A fairly open face of β-strands is awkward to bind, because greasy patches lie next to polar side chains and backbone groups that need new hydrogen-bond partners once water is displaced. That was the problem posed by this BclA C-terminal domain-containing protein from Phascolarctobacterium.

Target: MACNQKSALTTVATAAQTVAANGFVNFPTNNLLTGVAIGHVAGSTSVNLIRGLYLVTLNADVTPTAAGDIGLQLVRNGVTVPGAEATVTGATGDTYNIGFATLIRVLPSCCVINNNSELQVQATAAGTISNASLSVVRLA

Starting 65-residue minibinder: DDDDDDDDDEEALEELTPTERKIVKMAKKFVMLMKKANGQKTTKKGSKKKQQLQQKLIEYILKFQ

The two are predicted to dock like this:
Amino acid sequence: MACNQKSALTTVATAAQTVAANGFVNFPTNNLLTGVAIGHVAGSTSVNLIRGLYLVTLNADVTPTAAGDIGLQLVRNGVTVPGAEATVTGATGDTYNIGFATLIRVLPSCCVINNNSELQVQATAAGTISNASLSVVRLA
Amino acid sequence: DDDDDDDDDEEALEELTPTERKIVKMAKKFVMLMKKANGQKTTKKGSKKKQQLQQKLIEYILKFQ
Repeated sequence: MACNQKSALTTVATAAQTVAANGFVNFPTNNLLTGVAIGHVAGSTSVNLIRGLYLVTLNADVTPTAAGDIGLQLVRNGVTVPGAEATVTGATGDTYNIGFATLIRVLPSCCVINNNSELQVQATAAGTISNASLSVVRLA
Repeated sequence: DDDDDDDDDEEALEELTPTERKIVKMAKKFVMLMKKANGQKTTKKGSKKKQQLQQKLIEYILKFQ
């Protein structure tokens, strides 16, 4: 019926950024932002979603500051999303590529007002994040 | 024509168009591939190639819709 306004975001952080454990990854550059269902202010850590079914994908390079586990995980409204995480055990200064993908359902608010979802990418240990690319596309 | 190999995808499929169902199935396959490729030591060139492949998937999904 109406013009189909497809909603998608690809936001990137190509330059290296240092994050503390439990810190959120900043995405300064929107390479693609279309439609109305997905919101992200360039330079923020948050992606906001209205009702819908979304594919969320992340690819990034991580360089740990100490030998051990370093990872990235998806956080929705302050709570980790099960299965949307990736971890590597690495040596200090070595760079590893990690990524994850997941489906996110934001439910209609027929019984609840303001049923929005805020997504963030969180580092599980201190390190450098580079070449990070977060893509979100509304499937339905 | 191997679109029936994931027949446990019933939860919301009745509310989706046939095109949307195909996209969801493709997205689920991509999720499986990402889990399989995780954690490899890489170079800057390899990381850029993986980022480009991710972007191509997103563009394909948008075009297919």

The binder laid its second and third helices, and the loop between them, across the sheet. All structures and verdicts on binding here were predicted, and none was measured. Below, mutated residues are always the binder's, and the partners they touch are the target's.

The first trial put tyrosine in place of Asn38, which hydrogen-bonded to the backbone of Gly99, and lysine in place of Ile61, which rested on Val137. Predicted binding was reduced, and no reliable pose emerged. A charge on a hydrophobic patch may have been costly.

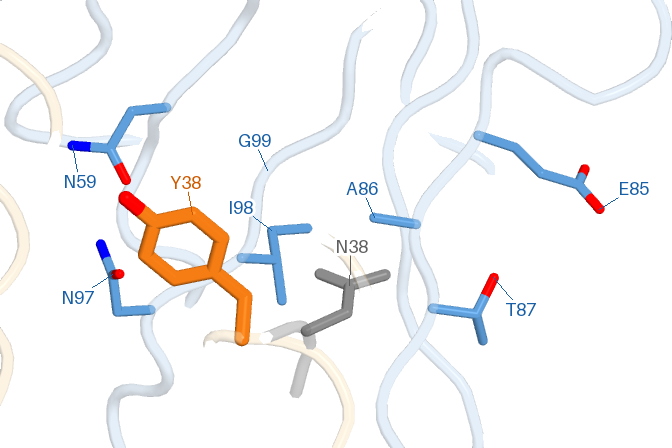
Tyrosine in place of Asn38 near target Asn97, Ile98 and Gly99, with the old side chain gray, the new one orange and target residues blue. Each close-up shows one of several predicted models, with close polar atoms joined by dashes; a bond that most other predictions lack is treated as absent in the text.

Next came glycine in place of Ala12, alanine in place of Val24 and tryptophan in place of Gln54. Ala12 and Val24 only grazed the target, while Gln54 hydrogen-bonded to Thr57, Asn59 and Ser133. The variant was inferior by the score, with an uncertain placement. Tryptophan probably could not reproduce that polar network.

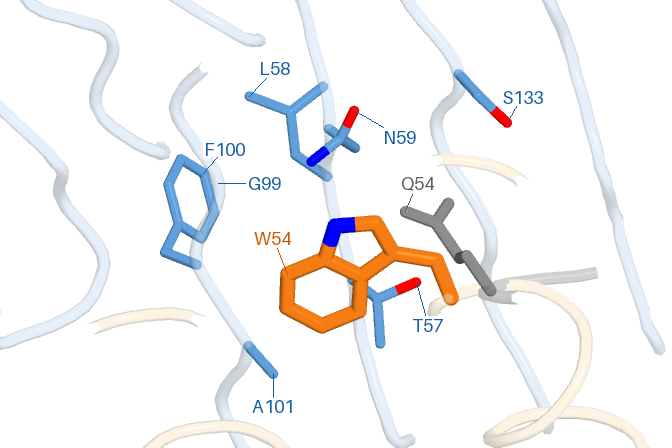
Tryptophan in place of Gln54, with target Thr57, Asn59 and Ser133.

The third trial put aspartate in place of Asn38, tyrosine in place of Leu57 and asparagine in place of Ile61. The old residues met Gly99, Leu55 (faintly) and Val137, respectively. Computed binding went down, again without a trustworthy pose. As in the first trial, Val137 lost a hydrophobic partner, though position 38 also changed both times.

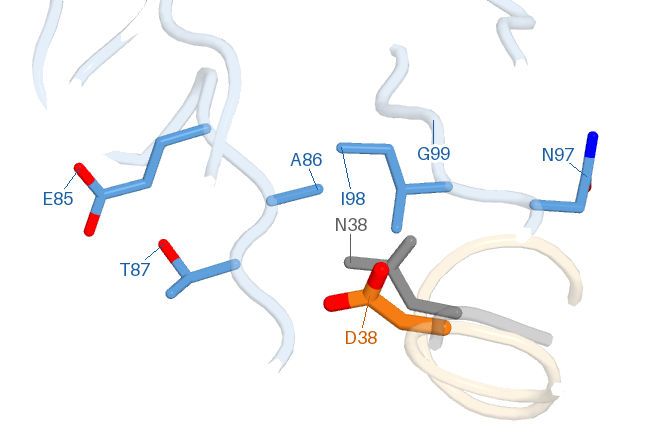
Aspartate in place of Asn38, with target Asn97, Ile98 and Gly99.

The fourth trial put tyrosine in place of Phe30, which lay on Thr57 and Ala101, and alanine in place of Thr42, which lay on Tyr96 and Asn97 and paired backbones with Thr95. Predicted binding was greatly improved, and this became the working design. Tyr30 kept its packing and added hydrogen bonds to Asn59 and the Leu58 backbone. Ala42 kept the backbone pairing and nestled against Asp61, Thr95 and Tyr96. A hydroxyl plausibly suited the ring's partly polar surroundings, but either mutation could have contributed.

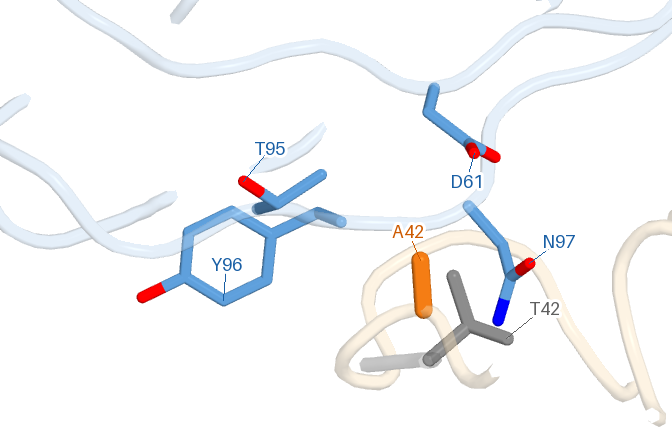
Alanine in place of Thr42, with target Asp61, Thr95, Tyr96 and Asn97.

Then came aspartate in place of Leu13, which had no lasting contact, and glycine in place of Gln40, whose backbone bonded to Asn97. The result was superior by the score, and both were carried forward. Gly40 kept the backbone pairing, suggesting that the side chain was dispensable. Asp13 brushed the oppositely charged Arg105, and the second helix gained contacts with target Leu103, Leu139 and Ala140.

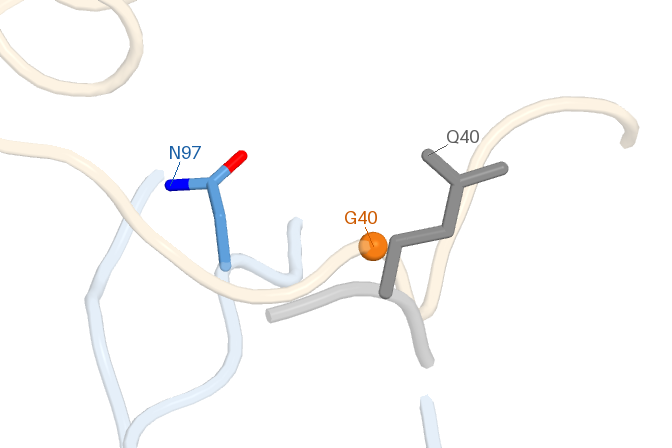
Glycine in place of Gln40, with target Asn97.

The sixth trial put arginine in place of Ser47, a hydrogen-bond partner of Asp61, and glutamate in place of Gln51, which touched Ser133 and bonded to the Asn131 backbone. Computed binding went down sharply. Arg47 formed a salt bridge with Asp61, but Glu51 lost both contacts, perhaps because a carboxylate cannot donate a hydrogen bond.

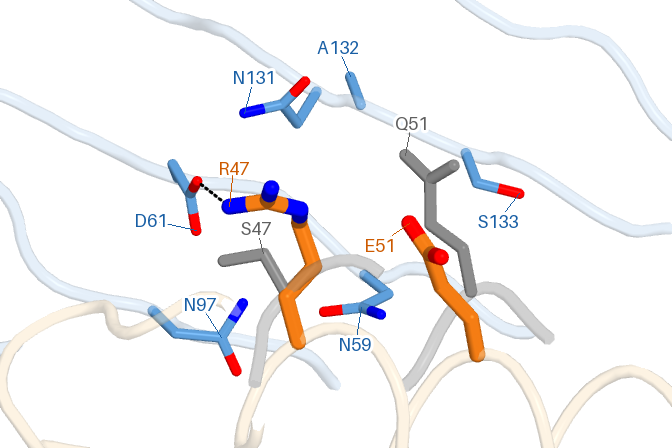
Arginine in place of Ser47 and glutamate in place of Gln51, with target Asp61, Asn131 and Ser133.

The seventh put phenylalanine in place of Tyr30, which by now covered Leu55, Thr57 and Ala101 and hydrogen-bonded to Thr57, and arginine in place of Gly46, which had no steady partner. Predicted binding was reduced. Phe30 lost the hydrogen bond and the Leu55 contact, while Arg46 scarcely reached Asn97. The missing hydroxyl seemed the likelier cause.

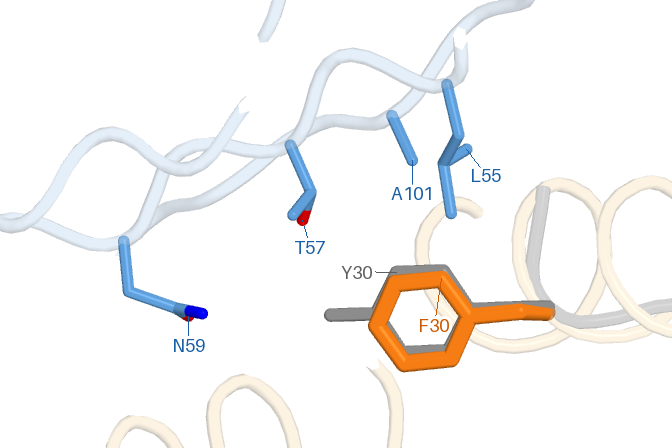
Phenylalanine in place of Tyr30, with target Leu55, Thr57 and Ala101.

The eighth combined alanine in place of Gly39, arginine in place of Ser47 and lysine in place of Gln54. Gly39 had paired backbones with Asn97, Ser47 had bonded to Asp61, and Gln54 to Asn59, Ser133 and Ser135. This was far inferior by the score. Arg47 again made its salt bridge, but Ala39 lost the pairing and Lys54 lost Asn59. Lysine only donates hydrogen bonds, so it probably substituted poorly for an amide that also accepts them.

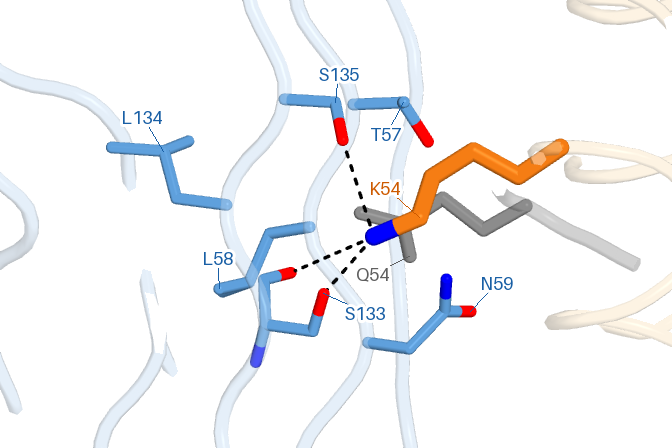
Lysine in place of Gln54, with target Thr57, Asn59, Ser133 and Ser135.

The ninth put valine in place of Ala27, which sat on Leu55, leucine in place of Gln54, with its polar network, and isoleucine in place of Gln55, which skimmed Thr10 and Leu32. Computed binding went down steeply, and the model could not place the binder confidently. Leucine may have left polar target groups covered but unpaired.

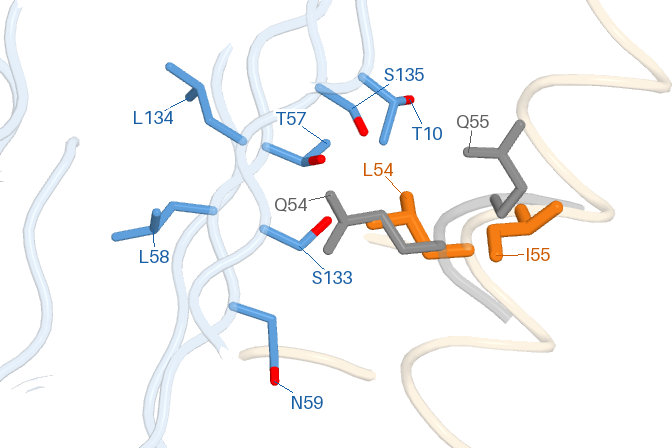
Leucine in place of Gln54 and isoleucine in place of Gln55, with target Thr10, Thr57, Asn59 and Ser133.

The tenth put phenylalanine in place of Tyr30, the partner of Leu55, Thr57 and Ala101, and arginine in place of Lys35, which touched nothing consistently. Predicted binding was greatly reduced. Phe30 again lacked the Thr57 hydrogen bond, binder Gln54 lost its bond to Asn59, and Arg35 only grazed Gly83. Two losses with different companion mutations strengthened the case for the hydroxyl.

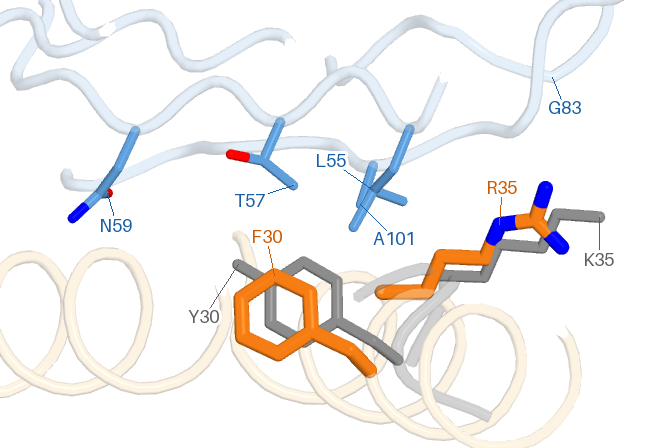
Phenylalanine in place of Tyr30 and arginine in place of Lys35, with target Thr57, Ala101 and Gly83.

Next were glutamine in place of Ala42, which fitted against Asp61 and Thr95 through Asn97, and asparagine in place of Gln65, which touched Lys6 and bonded to the Arg138 backbone. By the score, the pair was far inferior. Gln42 kept its backbone pairing but packed against Tyr96 alone, and Asn65 was apparently too short to reach Arg138.

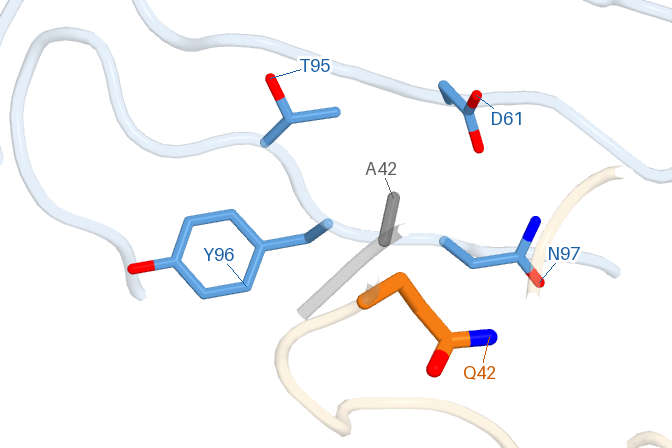
Glutamine in place of Ala42, with target Asp61, Thr95, Tyr96 and Asn97.

The twelfth trial put phenylalanine in place of Leu16, which brushed Ala140, glycine in place of Ala42, paired with Thr95, and glutamine in place of Lys50, bonded to Asn97. Computed binding went down. Phe16 settled on Ala140, but the old bonds at positions 42 and 50 disappeared and the loop's backbone pairing shifted. Glycine may have left that stretch too loose.

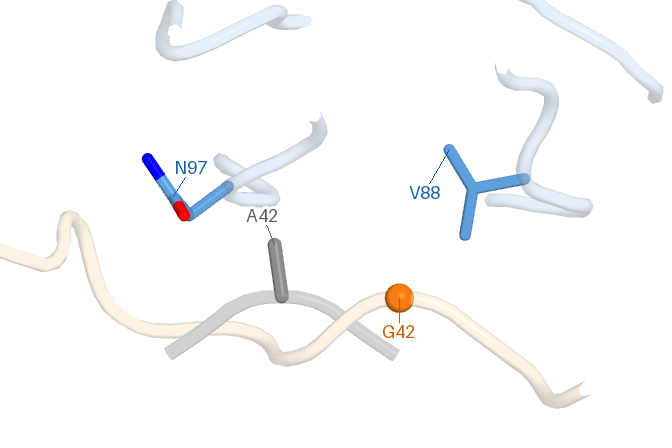
Glycine in place of Ala42, with target Val88 and Asn97 and the old binder overlaid on the new pose.

The thirteenth put isoleucine in place of Val31, which lay on Ala101 and Thr102, and asparagine in place of both Gln51 and Gln54, whose partners included Asn59, Asn131, Ser133 and Ser135. Predicted binding was reduced. Ile31 extended to Leu55 and Leu103, but Asn51 hardly touched the target and Asn54 bonded only to Thr57 and Ser135. The shorter amides probably lacked reach.

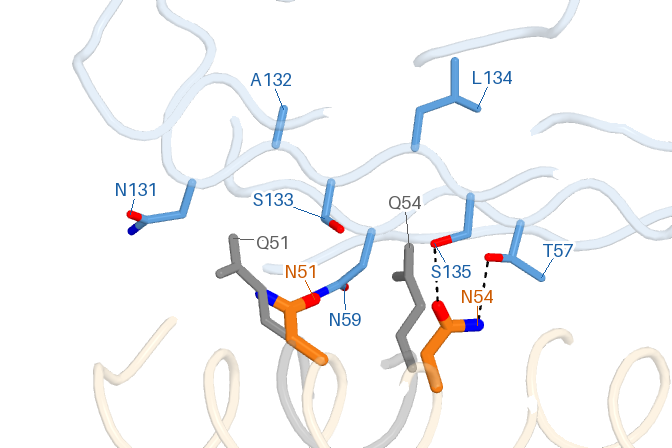
Asparagine in place of Gln51 and Gln54, with target Thr57, Asn131, Ser133 and Ser135.

Then came leucine in place of Glu20, which leaned on Ala140, and histidine in place of Ile58, which covered Ser135 and Val137. The variant was far inferior by the score and had no dependable pose. A polar ring may have fitted poorly over Val137.

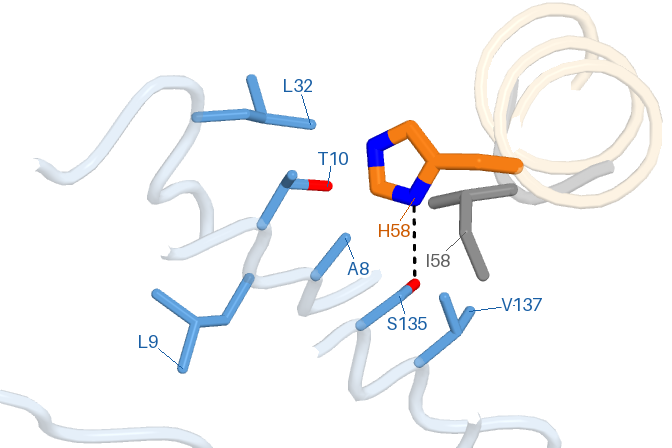
Histidine in place of Ile58, with target Ser135 and Val137.

The fifteenth trial put valine in place of Ala42, beside Asp61 and Thr95 through Asn97, and aspartate in place of Ser47, bonded to Asp61. Computed binding went down a long way. Val42 kept all of alanine's contacts, whereas Asp47 brought a negative charge next to Asp61, making repulsion the likely explanation.

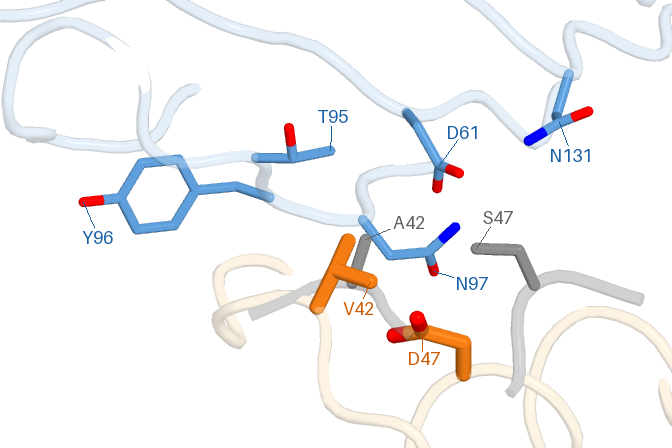
Valine in place of Ala42 and aspartate in place of Ser47, with target Asp61, Thr95 and Tyr96.

The sixteenth put phenylalanine in place of both Ile23, which rested on Leu139, and Ala42, against Asp61 and Thr95 through Asn97. Predicted binding was reduced. Phe42 retained those contacts, but Phe23 barely met Leu139, and binder Tyr30 lost its bond to Thr57. The added bulk may have nudged the second helix.

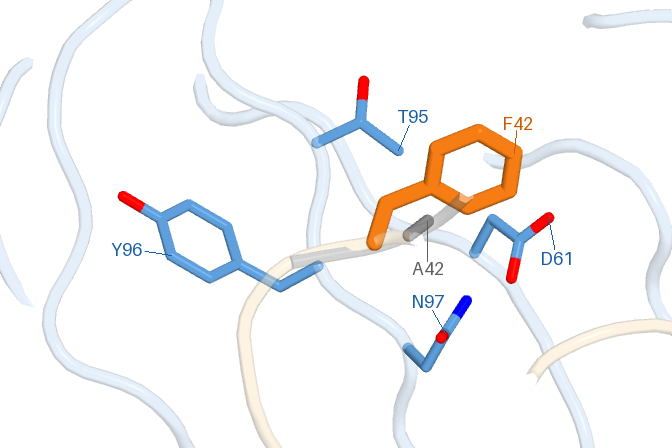
Phenylalanine in place of Ala42, with target Asp61, Thr95, Tyr96 and Asn97.

The seventeenth combined isoleucine in place of Val31, glycine in place of Asn38 and arginine in place of Gly46. Val31 had touched Ala101 and Thr102, Asn38 had met Ile98 and Gly99, and Gly46 had no regular partner. Computed binding went up, and all three entered the working design. Ile31 added Leu55 and Leu103, and Arg46 packed against and hydrogen-bonded to Asn97, while Gly38 gave up asparagine's contacts and binder Gly39 lost its backbone pairing. The gains presumably outweighed the losses, but Ile31 and Arg46 had each appeared in a losing variant, so no one mutation could take the credit.

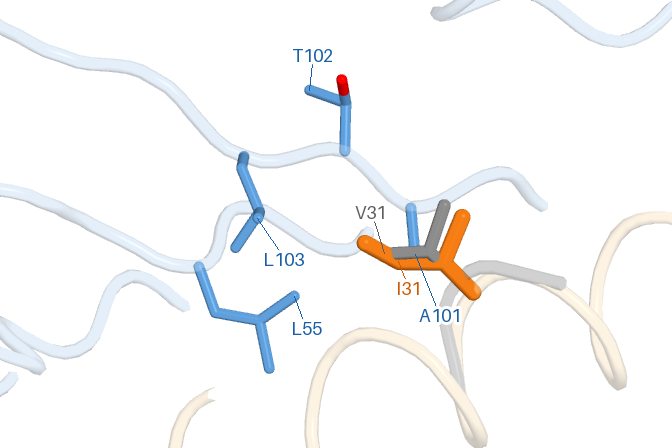
Isoleucine in place of Val31, with target Leu55, Ala101, Thr102 and Leu103.

The eighteenth put alanine in place of Gly39, now only loosely near Val88, Asn97 and Ile98, and arginine in place of Ser47, still bonded to Asp61. It was inferior by the score. Ala39 reached Val88 and Arg47 formed its salt bridge, but binder Gln51 lost its hold on Asn131 and Ser133. Arginine may have crowded this neighbour.

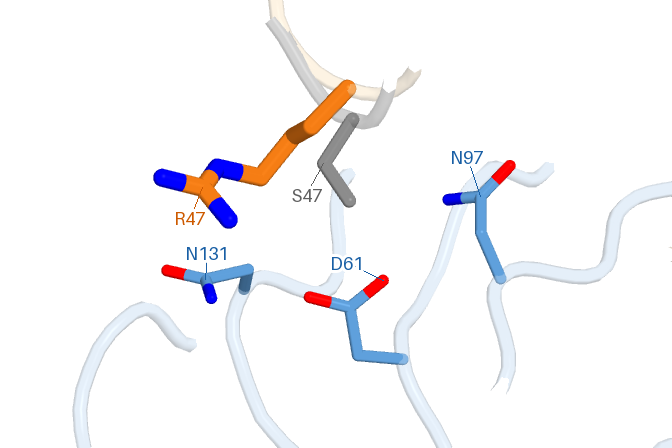
Arginine in place of Ser47, with target Asp61, Asn97 and Asn131.

The nineteenth put tryptophan in place of Ala27, on Leu55, tyrosine in place of Ser47, bonded to Asp61, and glutamate in place of Leu62, which met Lys6 and Ala8. Predicted binding was greatly reduced. Trp27 added Leu139, and Tyr47 traded Asp61 for Asn59, Asn97 and Asn131. However, Glu62 disengaged and binder Glu20, Val24 and Lys28 lost their packing, suggesting that the large rings disturbed how the helices sat.

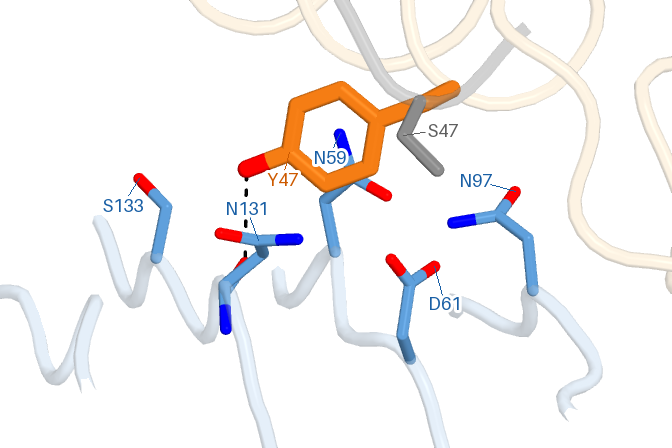
Tyrosine in place of Ser47, with target Asn59, Asp61, Asn97 and Asn131.

The best design overall came from the seventeenth trial. It was far superior to the start by the score and had a confidently predicted interface, in which binder Asp13 formed a salt bridge with target Arg105.

Final design: DDDDDDDDDEEADEELTPTERKIVKMAKKYIMLMKKAGGGKATKKRSKKKQQLQQKLIEYILKFQ

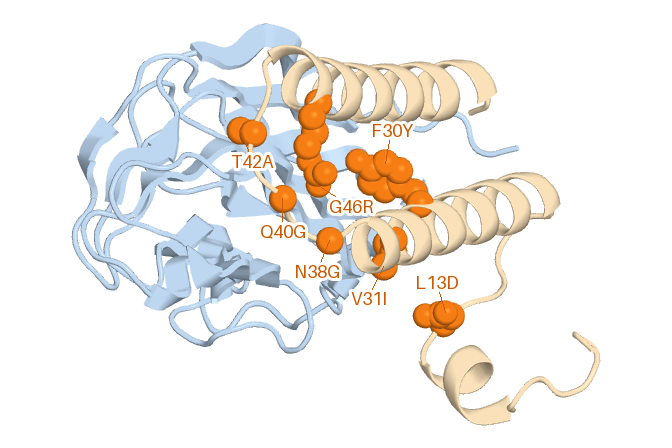
The final complex, with the target pale blue, the binder pale orange and side chains that differ from the start as orange spheres.

Every trial changed several residues, so the lessons for single positions remained inferences. The predictions favored aliphatic side chains over the target's hydrophobic strip: binder Ile23 on Leu139, a small Ala27 on Leu55, Ile31 across Leu55, Ala101 and Leu103, Ile58 and Ile61 on Val137, and Leu62 on Ala8. At the polar centre they favored binder Tyr30, with its hydroxyl on Thr57, and full-length glutamines at 51 and 54 reaching target Asn59, Asn131, Ser133 and Ser135. Along the target's Thr95 to Asn97 edge, they favored backbone pairing through binder Gly40 and Ala42, with Arg46 alongside and a small, neutral Ser47 facing Asp61.

The predictions argued against polar replacements at binder positions 58, 61 and 62, removal of the Tyr30 hydroxyl, every replacement tried for Gln54, and charge or bulk at 47, where even a salt bridge never came with better computed binding.